# Side-chain swaps in an antibody Fv against the arginine repressor

Target, the arginine repressor from Bacillota: MKKEKRLDLILTAIQENNFNKKQQIVDYMMRHFGVYYSLTTISRDLQELDVYKIPVENNKYIYKKMNKNKQLDARKHLEAYRDEILKITIIKNYVLIKTSPGFAQSIGYYIDQLQIKEIIGTIGGNDALMVLTASSEMAQYVYYQLFHTAVETQN

Starting Fv, with heavy (HC) and light (LC) chains each numbered sequentially: VH: QVQLQQSGPRLVRPSQTLSLTCAISGDSITTIGLPWSWIRQSPSRGLEWLGRTVYFGRFHNDYAVSVKSRITVNPDTSRNQFTLQLNSVTPEDTALYYCARDLRGNGIIPGGVFAYWGQGTLVTVSS VL: QSALTQPASVSGSPGQSITISCTGTSSDGGLIGYYNWYQQHPDKAPKVLLYEVSKRPSGVSSRFSGSKSGNTASLTISGLQAEDQADYHCSSLDLTGNSVFGGGTKLTVL

The two are predicted to dock like this:
Amino acid sequence: MKKEKRLDLILTAIQENNFNKKQQIVDYMMRHFGVYYSLTTISRDLQELDVYKIPVENNKYIYKKMNKNKQLDARKHLEAYRDEILKITIIKNYVLIKTSPGFAQSIGYYIDQLQIKEIIGTIGGNDALMVLTASSEMAQYVYYQLFHTAVETQN
Amino acid sequence: QVQLQQSGPRLVRPSQTLSLTCAISGDSITTIGLPWSWIRQSPSRGLEWLGRTVYFGRFHNDYAVSVKSRITVNPDTSRNQFTLQLNSVTPEDTALYYCARDLRGNGIIPGGVFAYWGQGTLVTVSS
Amino acid sequence: QSALTQPASVSGSPGQSITISCTGTSSDGGLIGYYNWYQQHPDKAPKVLLYEVSKRPSGVSSRFSGSKSGNTASLTISGLQAEDQADYHCSSLDLTGNSVFGGGTKLTVL
């Protein structure tokens, strides 16, 4: 199957259904189109389509294609993900953010939309997001800007 | 014990610069990640956050949109203090001015929880 | 106009419980969804009572409790005492991390 057709089928499935797990998308593609996808292939395709888990109502999350004019809402969406952030570790110039499965790329998208200049770059996986900064002080500052919280002294 | 001691003039003429100082004891202005704010209070607007400075290897400042074009908050590490400068004042800037420090505790504490306050300085702007 | 709305006044008798509300906008008005409460006696600076909706700093009586439903935070004072007569302020953060305050509520103990 050509990549373009695969992406169209995945996008159609996302638009017609409220999926909250990647396996549900895999199962749907098998059942309705007779096509098997690995979780790795689905993850790559969702990223290319700009499809992320986003909050809807009543603390529910679904896979949905991002809307370009949501930049003003980036902080609001990031706060809606607060319960999906499991652990934050600051090591030297890195901020490592551990998330519930499937949320790291969505959280990374909204962090990028804040356009914090001290962030050199971000790398997101399925359940972890690494935020690169220039120094330990900048990592603490980025943490403060993202979460509006003071970092405790480490004595 | 953290203490914030304010000083500065109580009468300022319109169009002049309001300047207030907050001296810190029991803590350091360079404690990493600990914000220091100016807040004012008036009968017509209640409590109003004006701005802050916070140290992360250098000082970072944020200001309320309502005063952003006129305000500067200046940290001074040698005297362990920070100043408010508000330019081009009008009678609408008449208020009780406070300096404040955020709450600091074990774990993660959201910003804007003002645990320590100066004694307050009533500044009147009139001819 | 403040992004946080409080009643101008509330009253209660000693021993009663009273609740003070603080309502943020639910639209694109842009508050980060946690709330703090301050008590202010005449001629004194505000004192933090609650932060993150319901957390009490050390030294604050358990008679003060907080809750939130939707965009409305509530401060409840149980076992009302004469010394509770004061002004009460709520606050939150806007989307850029800057503090906003409600207009304040004057509590009268009858």

All structures and binding effects here are computed predictions, not measurements.

## Variant 1

HC I32R + G105S + I109T with LC I32N is disfavored by the calculation, so the starting Fv remains the parent sequence. LC I32 rests against target E79 and H148, and HC I109 makes a backbone hydrogen bond with target A150. More polar residues may unsettle these contacts, but the variant cannot be placed reliably.

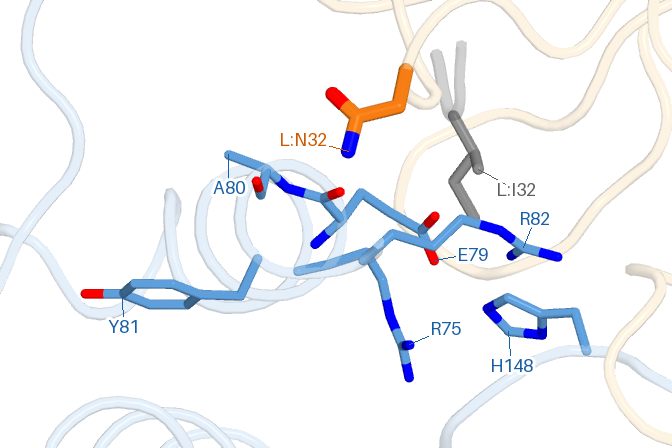
LC I32N overlaid on the parent pose, with the old side chain gray, the new one orange and target residues, including E79 and H148, blue. Here and below, any dashes link polar atoms that lie close in one sampled model; the description keeps to bonds found in a majority of the models.

## Variant 2

For HC H60Y + I109V with LC I32L + P57A, predicted affinity is higher. HC H60 lies against target Y141 alone, whereas the longer tyrosine also reaches target M138 and hydrogen-bonds to target E118. HC V109 keeps the backbone bond, LC L32 and A57 make no stable contact, and LC L95 gains target L72.

A ring tipped with a hydroxyl suits this partly greasy, partly acidic patch and plausibly explains the gain, although it is not tested alone. All four swaps enter the parent sequence.

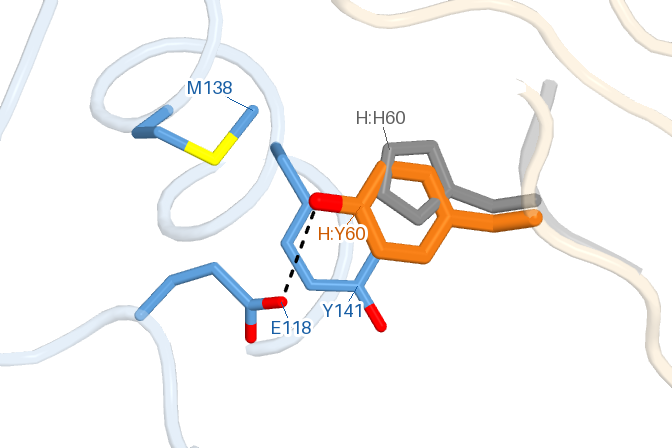
HC H60Y beside target E118, M138 and Y141.

## Variant 3

HC F56Y + G107N with LC L31I + G97N is far less likely to bind, by the model, and is dropped. In the parent sequence, HC F56 nestles among target Q140, Y141 and Y144, and the HC G107 backbone bonds to target E152. An added hydroxyl or the loss of flexible glycines could disturb the fit, but no dependable structure emerges to show this.

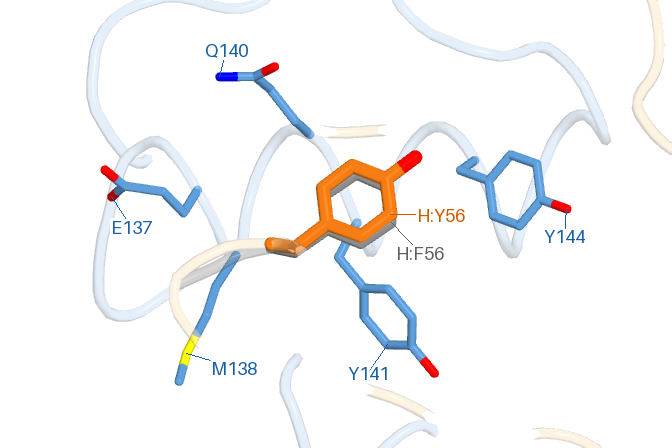
HC F56Y near target Q140, Y141 and Y144.

## Variant 4

HC G105N with LC G30S leaves predicted affinity about unchanged, and the parent sequence stands. The glycines only graze the target, as does the new asparagine, while the serine makes no lasting contact. HC V109 trades its bond with target A150 for one with target T149, and HC Y60 loses packing against target E118, at no evident net cost.

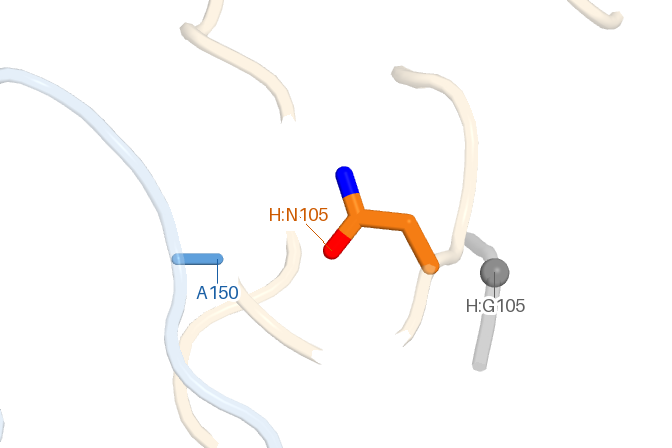
HC G105N next to target A150.

## Variant 5

HC I32P with LC L93I is predicted to bind more weakly and is not kept. Both original residues make only glancing contacts, which shrink or vanish. HC V109 also loses its backbone bond to target A150, suggesting an indirect cost through loop positioning.

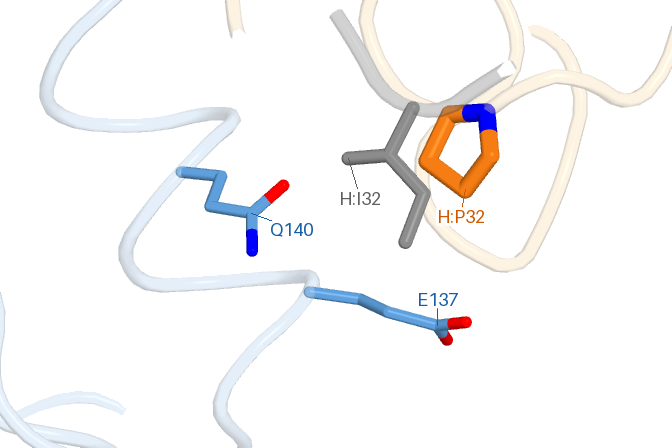
HC I32P near target E137 and Q140.

## Variant 6

HC F59W + P110I is superior by the score and becomes the parent sequence. Neither aromatic residue at HC 59 engages the target consistently. HC I110 brushes target H148 and A150, where proline brushed H148 and T149. These contacts do not explain the gain.

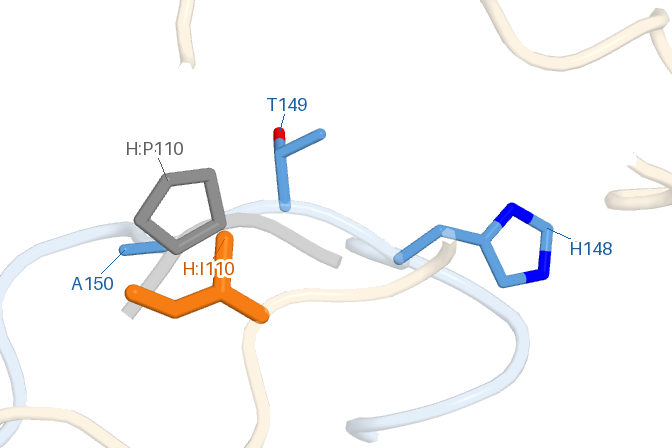
HC P110I alongside target H148, T149 and A150.

## Variant 7

With HC F56N and LC G29Y + E52S + L95E, predicted affinity is much lower, so the parent sequence stays. The swaps remove the HC F56 ring, the LC E52 carboxylate that bonds to the target A150 backbone, and the LC L95 side chain lying along target R75 and K76. Lost nonpolar surface may contribute, though the new binding geometry is unresolved.

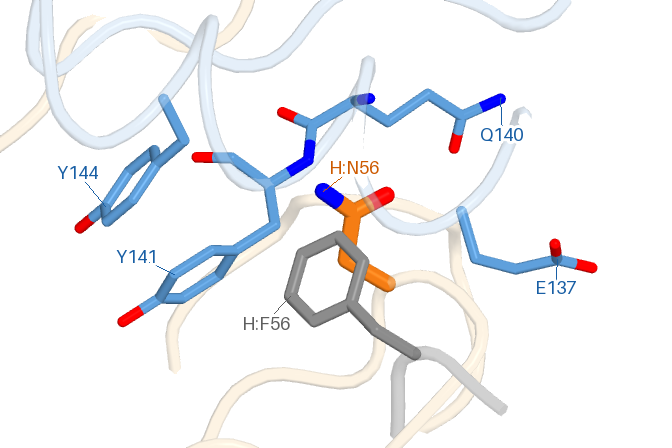
HC F56N near target Q140, Y141 and Y144.

## Variant 8

HC Y60H + I108G with LC Y34E + T96S is inferior by the score and is set aside. HC H60 hydrogen-bonds to target Y141 but gives up target E118 and M138, while HC G108 loses isoleucine's contact with target Y143. LC E34 replaces packing against target R82 and T149 with a salt bridge to R82. The new polar bonds apparently do not repay these losses.

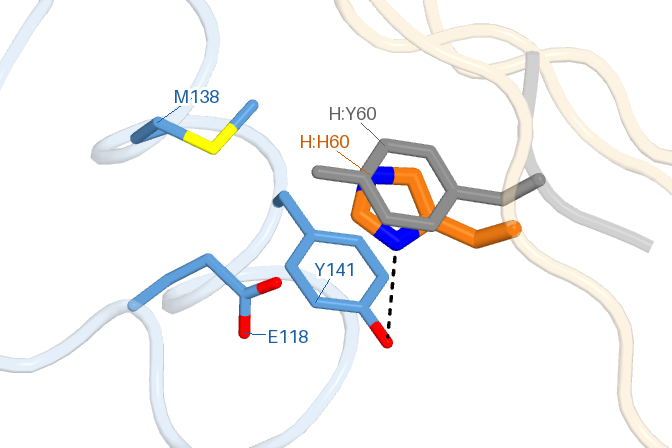
HC Y60H beside target E118, M138 and Y141.

## Variant 9

LC Y34F + L95H is strongly disfavored by the calculation and is discarded. Lacking the hydroxyl, LC F34 no longer holds against target R82 and T149. LC H95 merely skims target R75 and E79, whereas leucine lies along target R75 and K76, probably matching their hydrocarbon stems. Either loss could be responsible.

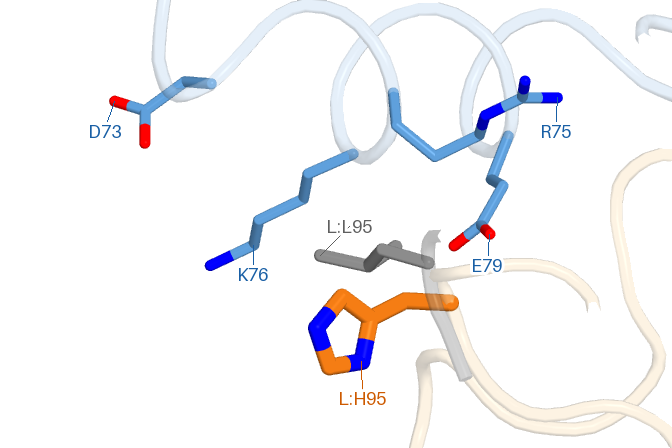
LC L95H near target R75, K76 and E79.

## Variant 10

HC F56L + I110N with LC L32Y + Y34R is predicted to bind far more weakly and is not adopted. Three packing residues change together: HC F56, LC Y34 and LC L32, which in this parent sequence meets target E79 and H148. Without a trustworthy complex, the cause stays open.

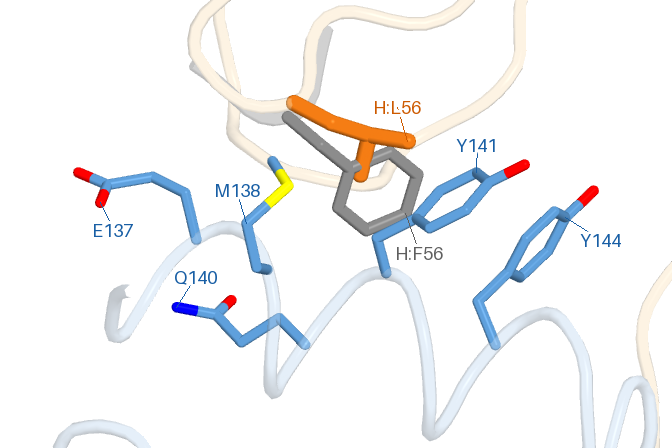
HC F56L overlaid on the parent pose near target Q140, Y141 and Y144.

## Variant 11

HC F56K with LC Y34D is much less likely to bind, by the model, leaving the parent sequence in place. Charged groups replace aromatic rings that lie against the target. Burying lysine between target Y141 and Y144 could be costly, but the variant's position is too uncertain to tell.

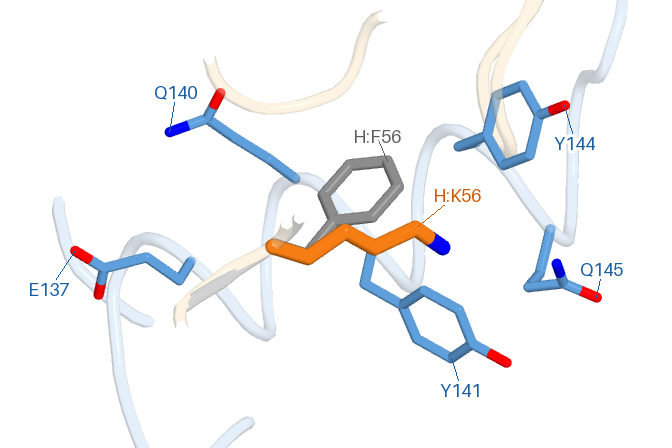
HC F56K laid onto the parent pose near target Q140, Y141 and Y144.

## Variant 12

HC F56V + V109I with LC Y34R + E52S is far inferior by the score and is dropped. The smaller HC V56 contacts target E137 and Y141 but loses target Q140 and Y144. LC S52 forfeits the bond to target A150, and LC L32 leaves target H148.

LC R34 forms a salt bridge with target E79 and bonds to the target F147 backbone, yet sits near the like-charged target R82. HC I109 regains backbone pairing with target A150. The gains seem too small to offset the losses.

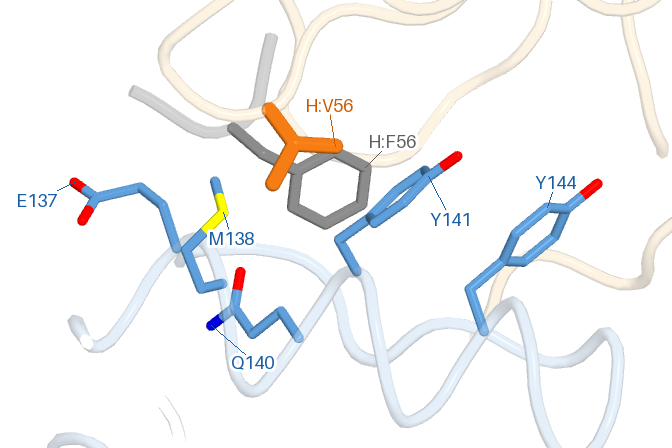
HC F56V among target E137, Q140, Y141 and Y144.

## Variant 13

For HC F56Y + I108E, predicted affinity is much lower, and neither swap is kept. HC Y56 retains phenylalanine's packing partners, but HC R52 loses its hydrogen bond to target Y144. HC E108 gives up target Y143, and LC L32 leaves target H148. LC L31 gains target L78, while LC K68 approaches the positive target R82. Either swap may shift the wider interface.

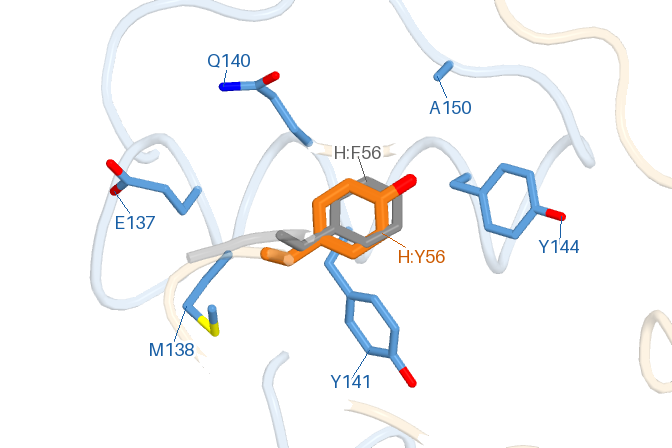
HC F56Y with target Q140, Y141, Y144 and A150.

## Variant 14

HC F56L with LC L93E is heavily disfavored by the calculation, so the parent sequence holds. Leucine lacks the flat face of HC F56, and glutamate puts a charge where LC L93 meets target H148. Both could weaken packing, although no reliable arrangement is found.

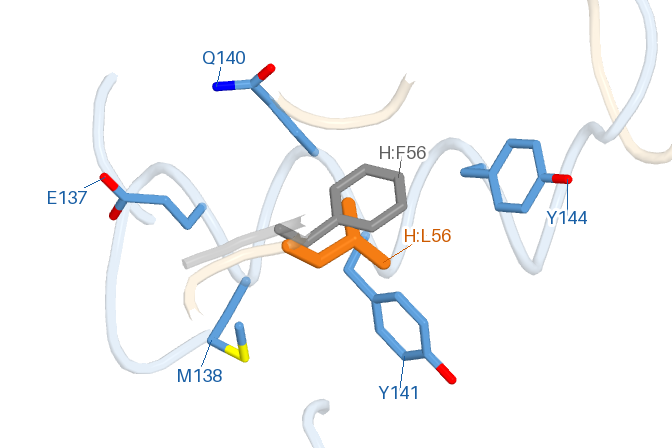
HC F56L superimposed on the parent pose beside target Q140, Y141 and Y144.

## Variant 15

HC Y60R with LC T96S is predicted to bind more weakly and is not carried forward. HC R60 keeps target Y141 and forms a salt bridge with target E118, but loses tyrosine's packing against target E118 and M138. LC 96 grazes target H148 either way, which suggests that tyrosine's fit matters more than charge pairing.

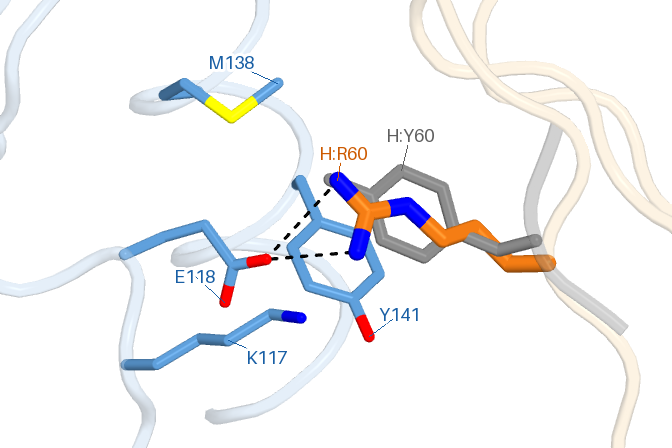
HC Y60R near target K117, E118, M138 and Y141.

## Variant 16

HC G57S + R58H with LC L32K + L93Y is far less likely to bind, by the model, and is set aside. Replacing HC R58 could ease repulsion from target K117, but both LC leucines that adjoin target H148 are exchanged for charged or bulkier residues. Their new contacts cannot be assigned with confidence.

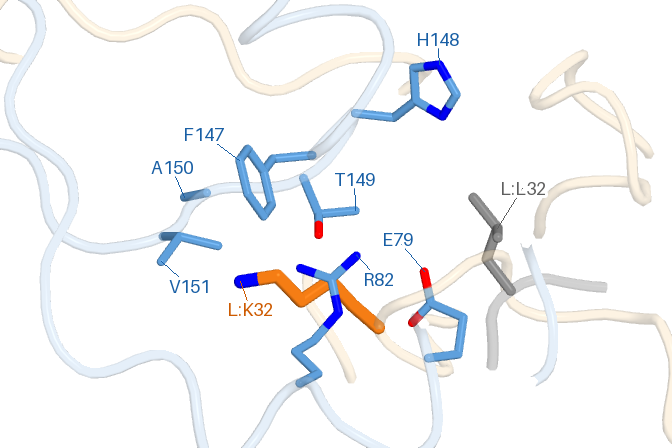
LC L32K overlaid on the parent pose near target E79, R82 and H148.

## Variant 17

HC L34I + N106G with LC Y34K + N98Y is predicted to bind more tightly and becomes the parent sequence. LC K34 only brushes target R82, giving up tyrosine's packing against target R82 and T149. The other swapped positions have no persistent contact before or after, so the contacts leave the improvement unexplained.

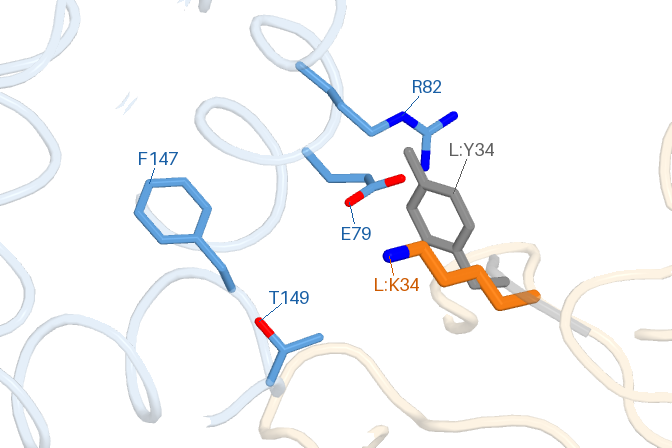
LC Y34K near target E79, R82, F147 and T149.

## The final design and what the target favors

Variant 17 is the best overall: VH: QVQLQQSGPRLVRPSQTLSLTCAISGDSITTIGIPWSWIRQSPSRGLEWLGRTVYFGRWYNDYAVSVKSRITVNPDTSRNQFTLQLNSVTPEDTALYYCARDLRGGGIVIGGVFAYWGQGTLVTVSS VL: QSALTQPASVSGSPGQSITISCTGTSSDGGLLGKYNWYQQHPDKAPKVLLYEVSKRASGVSSRFSGSKSGNTASLTISGLQAEDQADYHCSSLDLTGYSVFGGGTKLTVL

It carries HC L34I + F59W + H60Y + N106G + I109V + P110I and LC I32L + Y34K + P57A + N98Y. Its predicted affinity is far higher than that of the starting Fv, and its interface is modelled with moderate confidence.

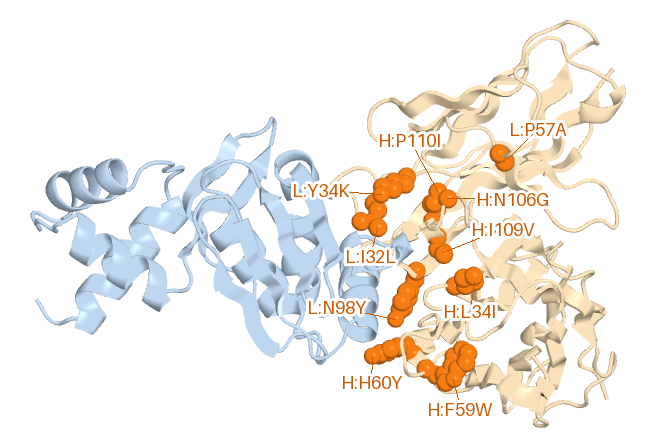
The final complex, with the target pale blue, the binder pale orange and side chains that differ from the start as orange spheres.

The predictions favor aromatic residues against the target helix bearing Y141 and Y144. Phenylalanine is preferred at HC 56, supported by HC P35 and R52 on target Y144. Every variant replacing it, even with tyrosine, fares far worse, although each carries other swaps. At HC 60, tyrosine spans target E118 and Y141 and appears preferable to histidine or arginine.

HC V109 and G111 pair their backbones with target A150 and H148, so loop shape probably matters there. Salt bridges link HC R58, HC R104 and LC D28 to target E118, E152 and K76, respectively. The calculations also favor keeping leucines at LC 32 and 93 against target H148, and at LC 95 along target L72, R75 and K76. LC 34 need not be aromatic, since the best design has lysine there.

On these predictions, the changes to avoid are replacing HC F56 or Y60, putting polar or charged residues at those LC leucine positions, and counting on a new salt bridge to repay lost packing.